# Reading an antibody interface, one variant at a time

The target is a thiamine-binding protein domain-containing protein from the PVC group of bacteria.

Target sequence: MIIQAEVSFYPLRTEAVGIEVNRFLTSLRQSGLQVQTGSMSSRITGELAEVFAALTDAFSEVAVHSEGVLVVKASNACPPAGD

Starting antibody, heavy chain (HC) and light chain (LC): VH: QVQLQESGPGLVKPSETLSLTCTVSGGSISRGAYYWGWIRQPPGKGLEWIGSINKERNTKYNPSLKSRVTISVDTSKNQFSLKMNSMTAADTAVYYCARMEQWLNLDTDSPLGSTIDYWGQGTLVTVSS VL: QSALTQPPSVSGAPGQRVAISCTGSSANIGAGNYVHWYQQLPRTAPKLLIYGNSVRPSGVPDRFSGSQSGTSASLVITGLQPEDEADYFCQSYDNSLKADVFGTGTKVTVL

Computed backbone of the complex, before any changes:
Amino acid sequence: MIIQAEVSFYPLRTEAVGIEVNRFLTSLRQSGLQVQTGSMSSRITGELAEVFAALTDAFSEVAVHSEGVLVVKASNACPPAGD
Amino acid sequence: QVQLQESGPGLVKPSETLSLTCTVSGGSISRGAYYWGWIRQPPGKGLEWIGSINKERNTKYNPSLKSRVTISVDTSKNQFSLKMNSMTAADTAVYYCARMEQWLNLDTDSPLGSTIDYWGQGTLVTVSS
Amino acid sequence: QSALTQPPSVSGAPGQRVAISCTGSSANIGAGNYVHWYQQLPRTAPKLLIYGNSVRPSGVPDRFSGSQSGTSASLVITGLQPEDEADYFCQSYDNSLKADVFGTGTKVTVL
């Protein structure tokens, strides 16, 4: 089942906010899924289980270094044509 | 805690192939977006990045060494390996295996460089007749 | 010819401040690529000391700090202690060489 997910990661209690966001996004992009980064969030398209596995890995990597909040909005309702 | 341990012969004859294995414990090569790589240090000298591999077998090699280096991974054994052909005395060095975090240019989506967050203990490889 | 150049040695008395420069180019530090620093104690493997120009991993004392400006970076050790005697290496990605490169290394001596 192909889904789209909009995700935002907010590092907490760290002065290295930009570094932790980069670590999160780099992990997502290394997953092989289609990731589009906007100014306030990223959009991921892929198979349901693969999307959540990638999110689990990315969050786990940043969680070693800082606390954070991950917000996910996932939908199977609007698969993009040709994407 | 992730731990890395190099294994392999400490002595290699000129023109022969070096073969090293790194065993990972306290973590899994199958998890995350890490690269697993090799760095070397000639005695009393600086550090040189050799190359790296991820769980999907995507490789990155130092272009100066690429023609004679092969890095492989065996996720079922939680190991990765280095083979370096045509060894010479100039290749005498301490060889380290390492876990590497990747960095991304968020504006261009280009993968850039790495940070080594865990190092193995290192193994001296001497190239001598 | 190294892409990242460091002074061969620096020294200071206990409690003093030392600074280690890492001079790069527009192909590496000047391109906005991060600078990382490693400490190598005698006869040991290097250990990550600073990453992302200025971030200290957990367990690294706050007397270590990193900065970057232009094509160069700096590691500063304040309150120098005997256990800080080691070799220090900077690292960055070089866009021209398409490789991670290390600085020439600096030996810190505590007097």

Every structure and every outcome below comes from computation, not from a binding experiment. Residues are numbered sequentially along each chain.

## CDR-H3 and CDR-L3

The first variant carries two replacements: T to S at HC position 115, in CDR-H3, and D to N at LC position 100, in CDR-L3. In the starting design, neither residue keeps a steady contact with the target. The modelled interface improves, and this variant becomes the template. S115 and N100 make no steady contact either, so the contacts do not explain the gain, nor do they show which replacement matters.

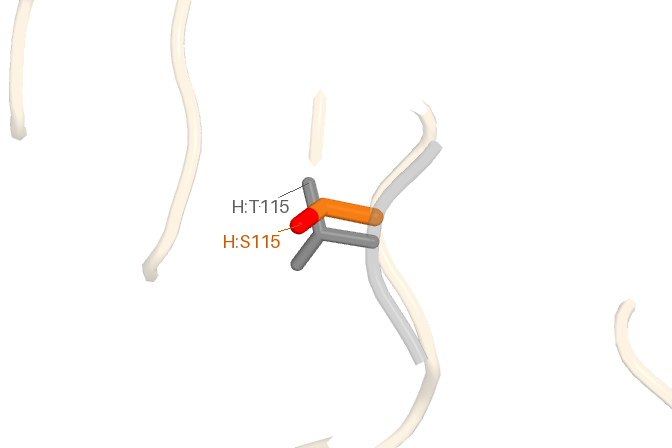
HC T115S, with the old side chain in gray and the new one in orange; no target residue (blue elsewhere) is close enough to be drawn. Each close-up shows one of several predicted models, with close polar atoms joined by dashes; the discussion ignores those that don't recur across predictions.

## LC position 51 and CDR-H3

The next variant changes Y to Q at LC position 51, a framework residue that reaches the target. In the template, Y51 packs against target R23 and hydrogen-bonds to it. Predicted affinity decreases by a large margin, and the template stays. Q51 only grazes target I19 and R23, and two heavy-chain contacts disappear as well: the K55 salt bridge with target D57 and the packing of Q102 on target Q30. Glutamine is polar but has no aromatic ring, which probably costs the packing on R23.

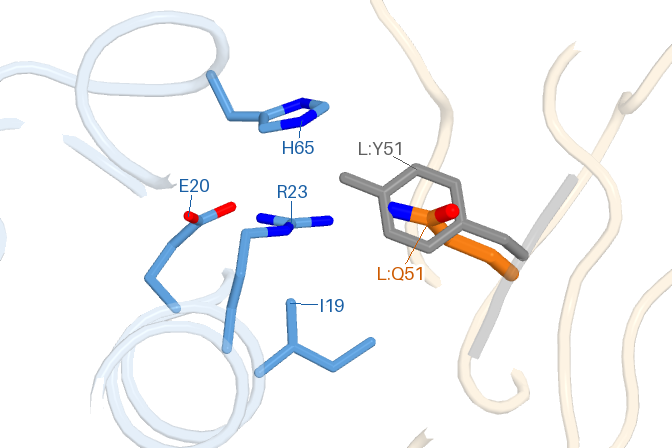
LC Y51Q, drawn with target I19, E20, R23 and H65.

Here L becomes P at HC position 104, in CDR-H3, and G becomes R at LC position 52, in CDR-L2. The template's L104 packs on target T26 and makes a backbone hydrogen bond to target N22, while G52 has only slight contact with I19. The pair is a far poorer predicted binder and is set aside. The model finds no reliable placement for it, so there are no new contacts to read. Proline stiffens the backbone, which may suit a backbone-bonded position badly, but the arginine could share the blame.

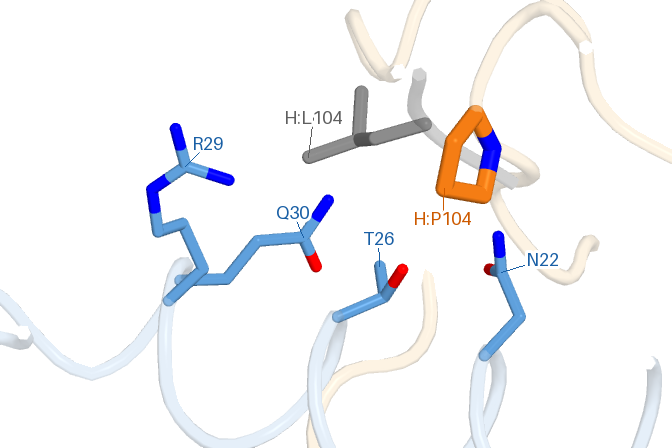
HC L104P, laid onto the earlier design's pose, with target N22, T26, R29 and Q30.

Two more CDR-H3 residues change together: E to D at HC position 101 and L to Y at HC position 106. E101 forms a salt bridge with target R23. L106 packs on target N22 and L25, and its backbone hydrogen-bonds to target R29. The modelled interface deteriorates severely, so the template is kept. Again the complex has no dependable modelled pose. Aspartate keeps the negative charge on a shorter side chain and tyrosine is bulkier than leucine; either change of size could be at fault, and this variant cannot separate them.

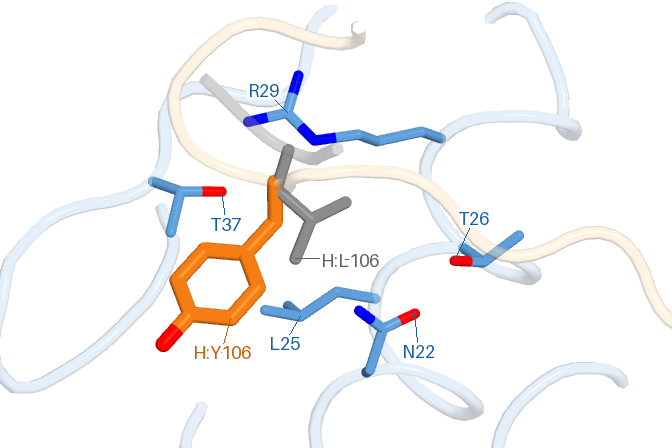
HC L106Y, with target N22, L25, T26, R29 and T37.

## CDR-L3, CDR-H1 and the arginines R23 and R29

At LC position 95, in CDR-L3, N is replaced by S. The asparagine has no steady contact with the target. Predicted affinity is essentially unchanged, and the template stays as it was. S95 makes no steady contact, although LC Y51 now also packs on target I19. A small polar residue exchanged for another, away from the target, would be expected to matter little.

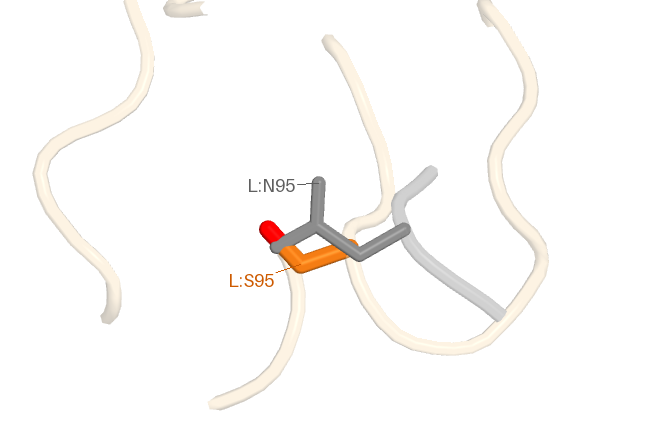
LC N95S, with no target residue close enough to be drawn.

This variant joins Q to Y at HC position 102, in CDR-H3, with Y to D at LC position 51. Q102 packs on target Q30; Y51 packs on and hydrogen-bonds to R23. The combination is a poorer predicted binder, and the template is retained. Y102 still packs on Q30, and D51 forms a salt bridge with R23. Elsewhere, HC K55 loses its salt bridge with D57, HC W103 stops packing on N22, and HC E101 sits close to target E61, which has the same charge. Opposite charge at position 51 apparently does not make up for the lost aromatic packing, though the effect of Q102Y is not isolated.

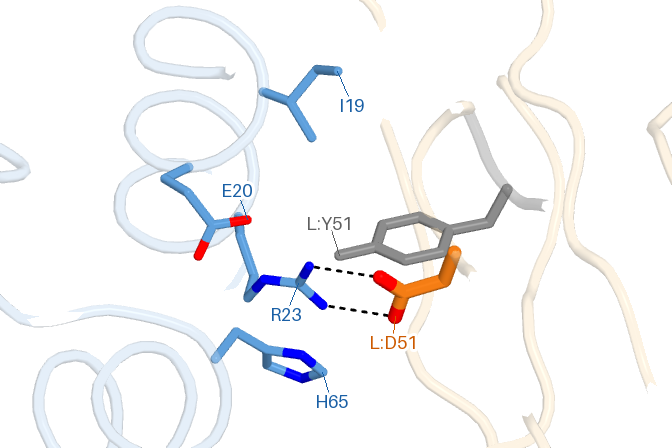
LC Y51D, with target I19, E20, R23 and H65.

Y to W at HC position 34, in CDR-H1, comes with D to K at HC position 109, in CDR-H3. Y34 packs on target E61, and D109 lies near target R29 with only slight contact. The pair is expected to hurt binding badly, and it is not carried forward. W34 still packs on E61, while K109 places a positive charge close to the positive R29. That repulsion is a plausible reason, but the tryptophan may contribute too.

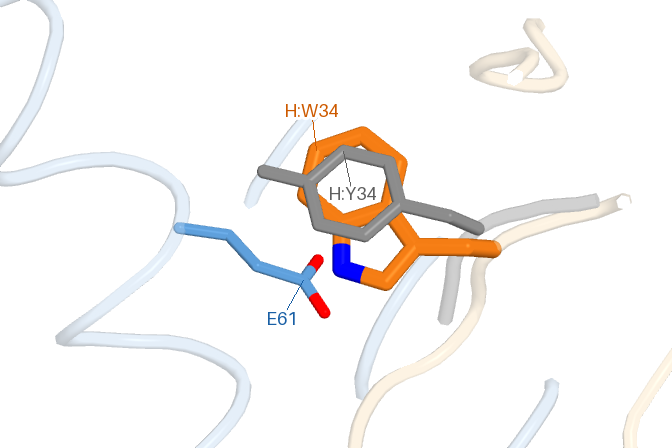
HC Y34W, with target E61.

## CDR-H1 facing S27, Q30 and E61

Now A becomes V at HC position 33, in CDR-H1, and L becomes M at HC position 112, in CDR-H3. A33 packs on target S27 and its backbone hydrogen-bonds to E61; L112 only brushes N22. The prediction hardly moves, and the template stands. V33 packs on S27 and E61, with its backbone bond now going to Q30. HC Y34 gains a hydrogen bond to E61, but HC R31 loses its salt bridge with D57. These gains and losses may roughly cancel.

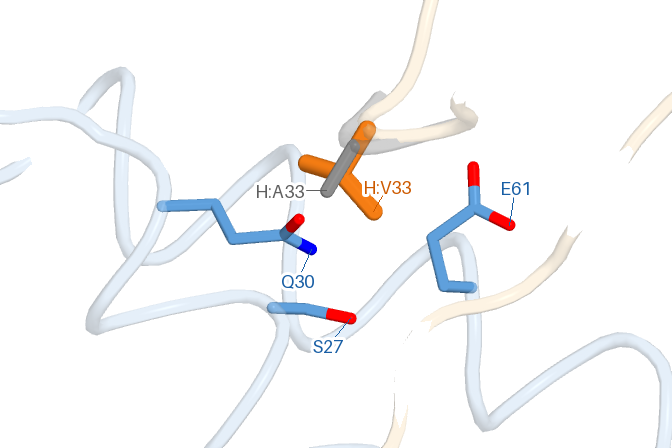
HC A33V, with target S27, Q30 and E61.

In this variant, Y to W at HC position 34 is paired with Y to I at LC position 34, in CDR-L1. The heavy-chain tyrosine packs on E61, the light-chain one on I19. A large predicted loss follows, and the template does not change. W34 still packs on E61, but I34 has no steady contact with the target. Isoleucine is greasy but not aromatic and reaches less far than tyrosine, which may explain the lost contact; how much of the damage belongs to each replacement stays open.

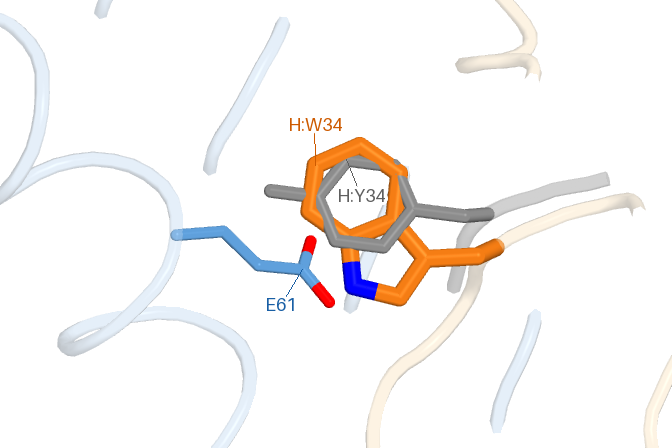
HC Y34W in the paired variant, with target E61.

E to H at HC position 101 is combined with V to M at LC position 55, in CDR-L2. E101 holds its salt bridge with R23, and V55 packs on target A16 and I19. The modelled interface deteriorates by a wide margin, leaving the template in place. H101 packs on R23 and hydrogen-bonds to E61, and M55 adds packing on target E20 to the contacts valine had. Yet the salt bridge to R23 is gone, along with LC Y51's hydrogen bond to R23 and HC K55's salt bridge with D57. Losing the negative charge opposite R23 is the likeliest reason, though M55 is not cleared.

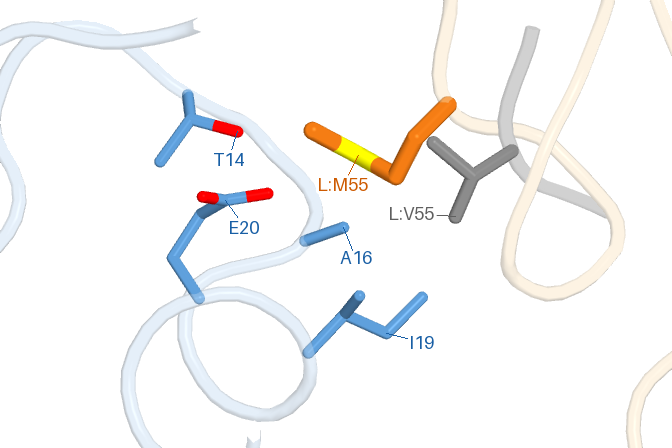
LC V55M, with target T14, A16, I19 and E20.

A single replacement follows, A to S at HC position 33. The alanine packs on S27 and makes a backbone hydrogen bond to E61. This is a better predicted binder, and it becomes the template. S33 still packs on S27, and its side chain now hydrogen-bonds to both S27 and E61, while its backbone bonds to Q30 and E61. A small hydroxyl side chain seems to suit this polar patch, and here nothing else was changed.

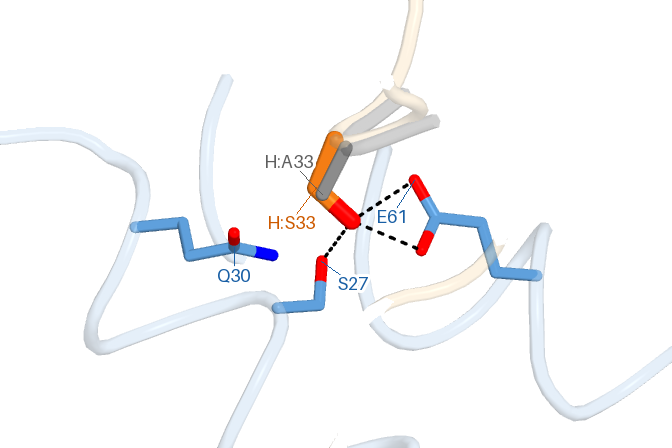
HC A33S, with target S27, Q30 and E61.

With serine now in the template, the next variant changes S back to A at HC position 33 and K to N at HC position 60, in CDR-H2. S33 has the hydrogen bonds just described; K60 has no steady contact with the target. The modelled interface deteriorates, and S33 stays in the template. A33 keeps packing, on S27 and Q30, and one backbone bond to E61, but the side-chain hydrogen bonds are gone. N60 touches nothing steadily. The loss of the hydroxyl fits the result, with K60N as a possible contributor.

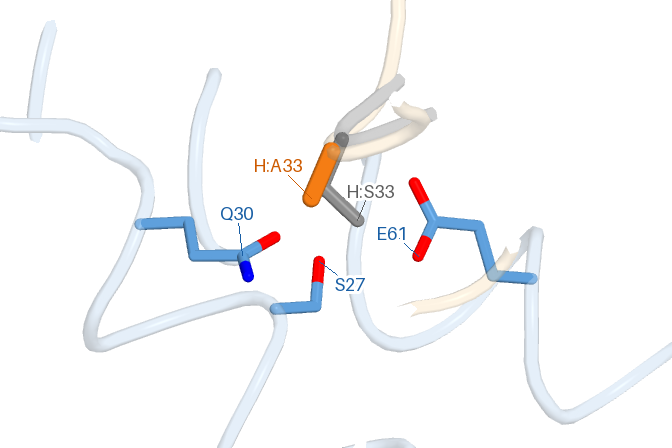
HC S33A, with target S27, Q30 and E61.

At LC position 51, Y is replaced by S. In this template the tyrosine packs on I19 and R23 and hydrogen-bonds to R23. Predicted affinity decreases sharply, so Y51 remains. S51 keeps the hydrogen bond to R23 but none of the packing, and HC K55 again loses its salt bridge with D57. The hydrogen bond alone is apparently not enough; the aromatic surface seems to count as well.

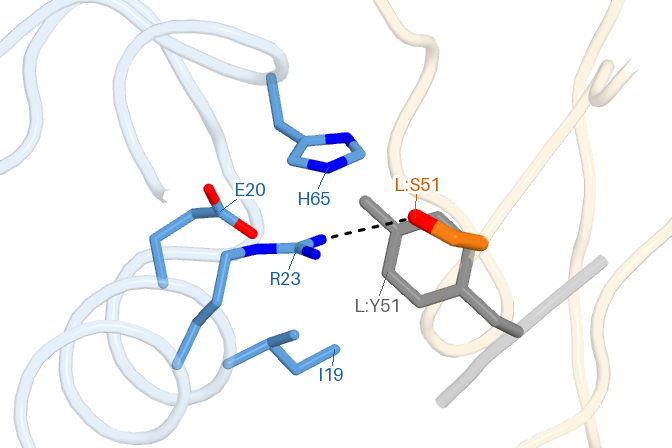
LC Y51S, with target I19, E20, R23 and H65.

## CDR-H2, CDR-L1 and CDR-L2

Two charge changes on the heavy chain come together: E to K at position 56, in CDR-H2, and S to E at position 110, in CDR-H3. E56 has only slight contact with target Q30 and S31, and S110 has none that is steady. The pair brings a predicted gain and becomes the template. The K56 side chain hydrogen-bonds to the backbone of S31, while E110 still has no steady contact. The new bond is the visible candidate for the gain, but a share for E110 cannot be excluded.

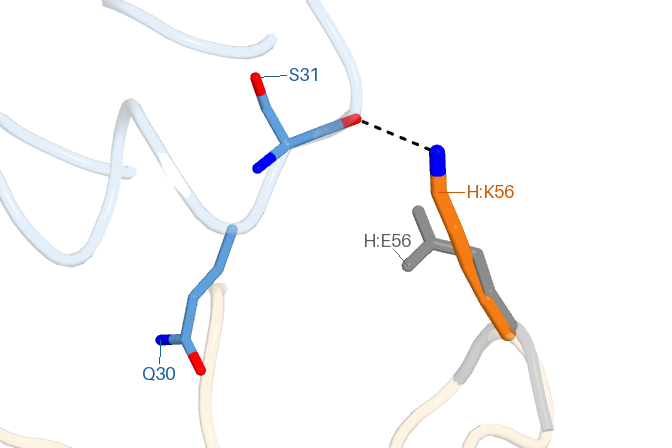
HC E56K, with target Q30 and S31.

On the light chain, Y becomes F at position 34 and V becomes T at position 55. Y34 packs on I19, and V55 on A16 and I19. Predicted affinity stays about level, so the template is kept. F34 packs on I19 as before, whereas T55 has only slight contact with A16 and I19. The ring, rather than the hydroxyl, seems to be what matters at LC position 34.

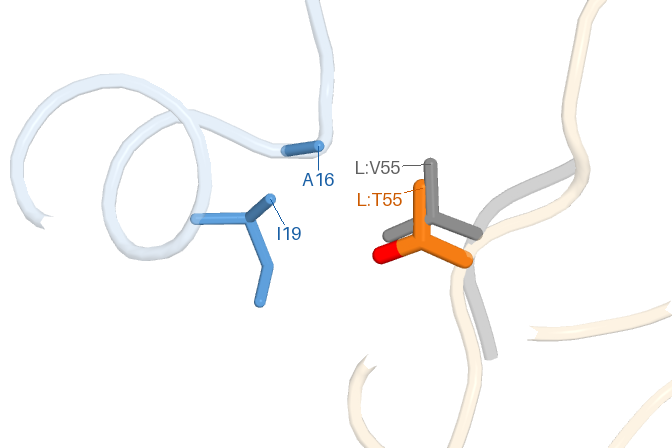
LC V55T, with target A16 and I19.

## CDR-H3 with CDR-H1 and the light chain

W to Q at HC position 103 and L to N at HC position 104 put two polar side chains into CDR-H3. W103 packs on I19, N22 and R23. L104 packs on T26 and R29, with backbone hydrogen bonds to N22 and T26. The variant is a far poorer predicted binder and is dropped. Q103 only skims N22, and N104 keeps just the backbone bond to N22. Trading two large nonpolar side chains for smaller polar ones probably strips away the packing, with the two effects unseparated.

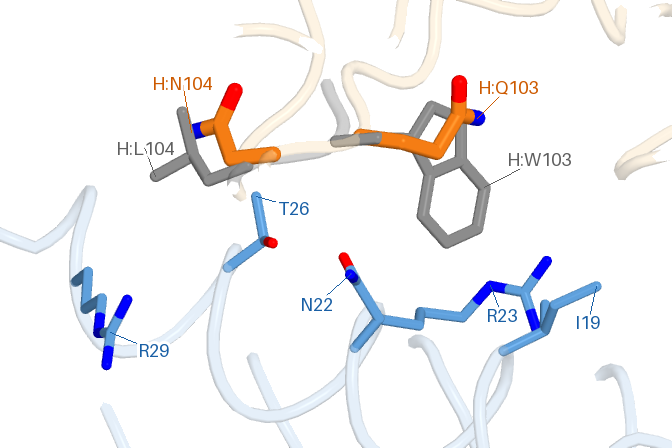
HC W103Q and L104N, with target I19, N22, R23, T26 and R29.

G to L at HC position 32, in CDR-H1, is joined by Y to W at LC position 51. G32 makes a backbone hydrogen bond to D57; Y51 packs on I19 and R23 and hydrogen-bonds to R23. The modelled interface deteriorates heavily, and the template holds. L32 only touches E61 lightly, without the bond to D57. W51 keeps the packing but not the hydrogen bond. Each replacement costs a polar contact, and either loss could matter.

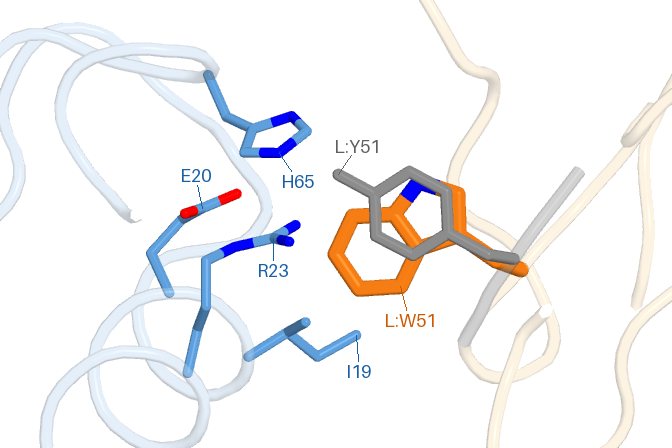
LC Y51W, with target I19, E20, R23 and H65.

L to F at HC position 106 accompanies D to T at HC position 109. L106 packs on N22, L25 and R29, with a backbone hydrogen bond to R29; D109 forms a salt bridge with R29. The pair is expected to hurt binding greatly, and the template is unchanged. F106 packs on target V21, N22 and L25 and keeps its backbone bond, while T109 packs on R29 without a charge to offer. The missing salt bridge is a reasonable suspect, though the bulkier ring at 106 may also play a part.

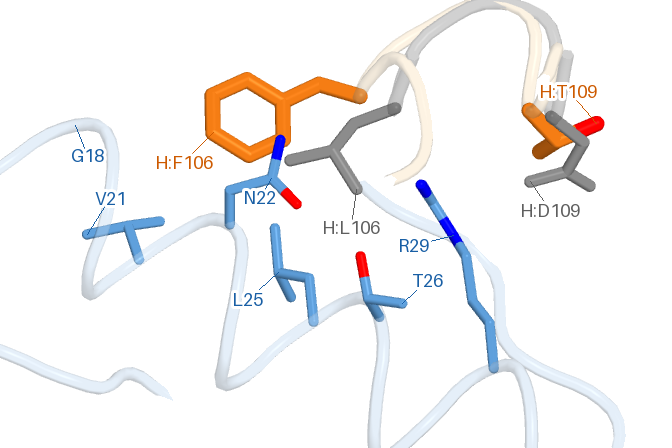
HC L106F and D109T, with target G18, V21, N22, L25, T26 and R29.

## The whole interface

The overall best is therefore the template that gained K56 and E110. It differs from the start by A33S, E56K, S110E and T115S on HC and D100N on LC, and together these amount to a large predicted gain.

Final design: VH: QVQLQESGPGLVKPSETLSLTCTVSGGSISRGSYYWGWIRQPPGKGLEWIGSINKKRNTKYNPSLKSRVTISVDTSKNQFSLKMNSMTAADTAVYYCARMEQWLNLDTDEPLGSSIDYWGQGTLVTVSS VL: QSALTQPPSVSGAPGQRVAISCTGSSANIGAGNYVHWYQQLPRTAPKLLIYGNSVRPSGVPDRFSGSQSGTSASLVITGLQPEDEADYFCQSYDNSLKANVFGTGTKVTVL

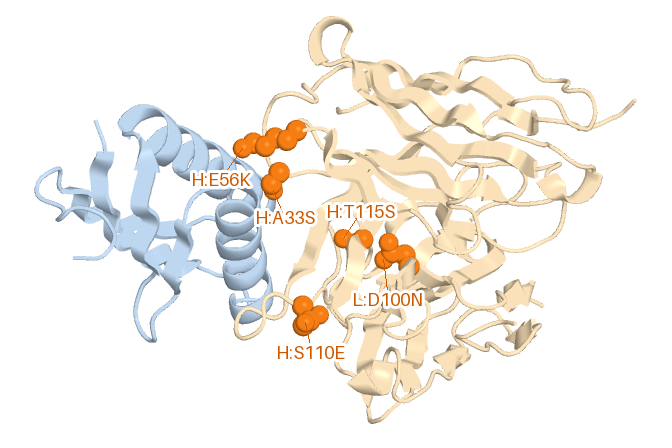
The whole final complex, with the target in pale blue, the binder in pale orange, and the side chains that differ from the start as orange spheres.

## What this target wants from a binder

The predictions favor a binder that meets the target's charged residues with opposite charge and its nonpolar patches with large, greasy or aromatic side chains.

The clearest lesson is at LC position 51, facing I19 and R23. Tyrosine both packs and hydrogen-bonds there, and none of the four substitutes keeps both. Q and S, each tried alone, are predicted to be far worse; D and W also fared poorly, but in company. HC position 33 is nearly as clear: a small hydroxyl side chain suits S27 and E61, alanine is weaker, and valine showed no advantage over alanine.

Target R23 and R29 favor acidic partners, here HC E101 and D109. Variants that shortened, removed or reversed these charges all did badly, though always alongside another change. Leucine at HC 104 and 106 and tryptophan at HC 103 supply the packing around I19, N22, L25, T26 and R29; the predictions advise against proline or polar residues at 104, glutamine at 103, and larger aromatics at 106, with the same caution about paired changes.

At LC position 34, an aromatic ring against I19 is favored, and phenylalanine appears to serve as well as tyrosine. LC position 55 seems more tolerant, since threonine cost little. Tyrosine is the safer choice at HC position 34, because both variants with tryptophan failed in the predictions, each with a partner change. Near D57, glycine at HC 32 and the positive charges of R31 and K55 fit the modelled contacts, and a lysine at HC 56 that can reach the backbone of S31 is a promising addition.

Finally, some predicted gains, such as the one from the first variant, come without any visible contact. They are worth keeping in the design, but they do not support a rule.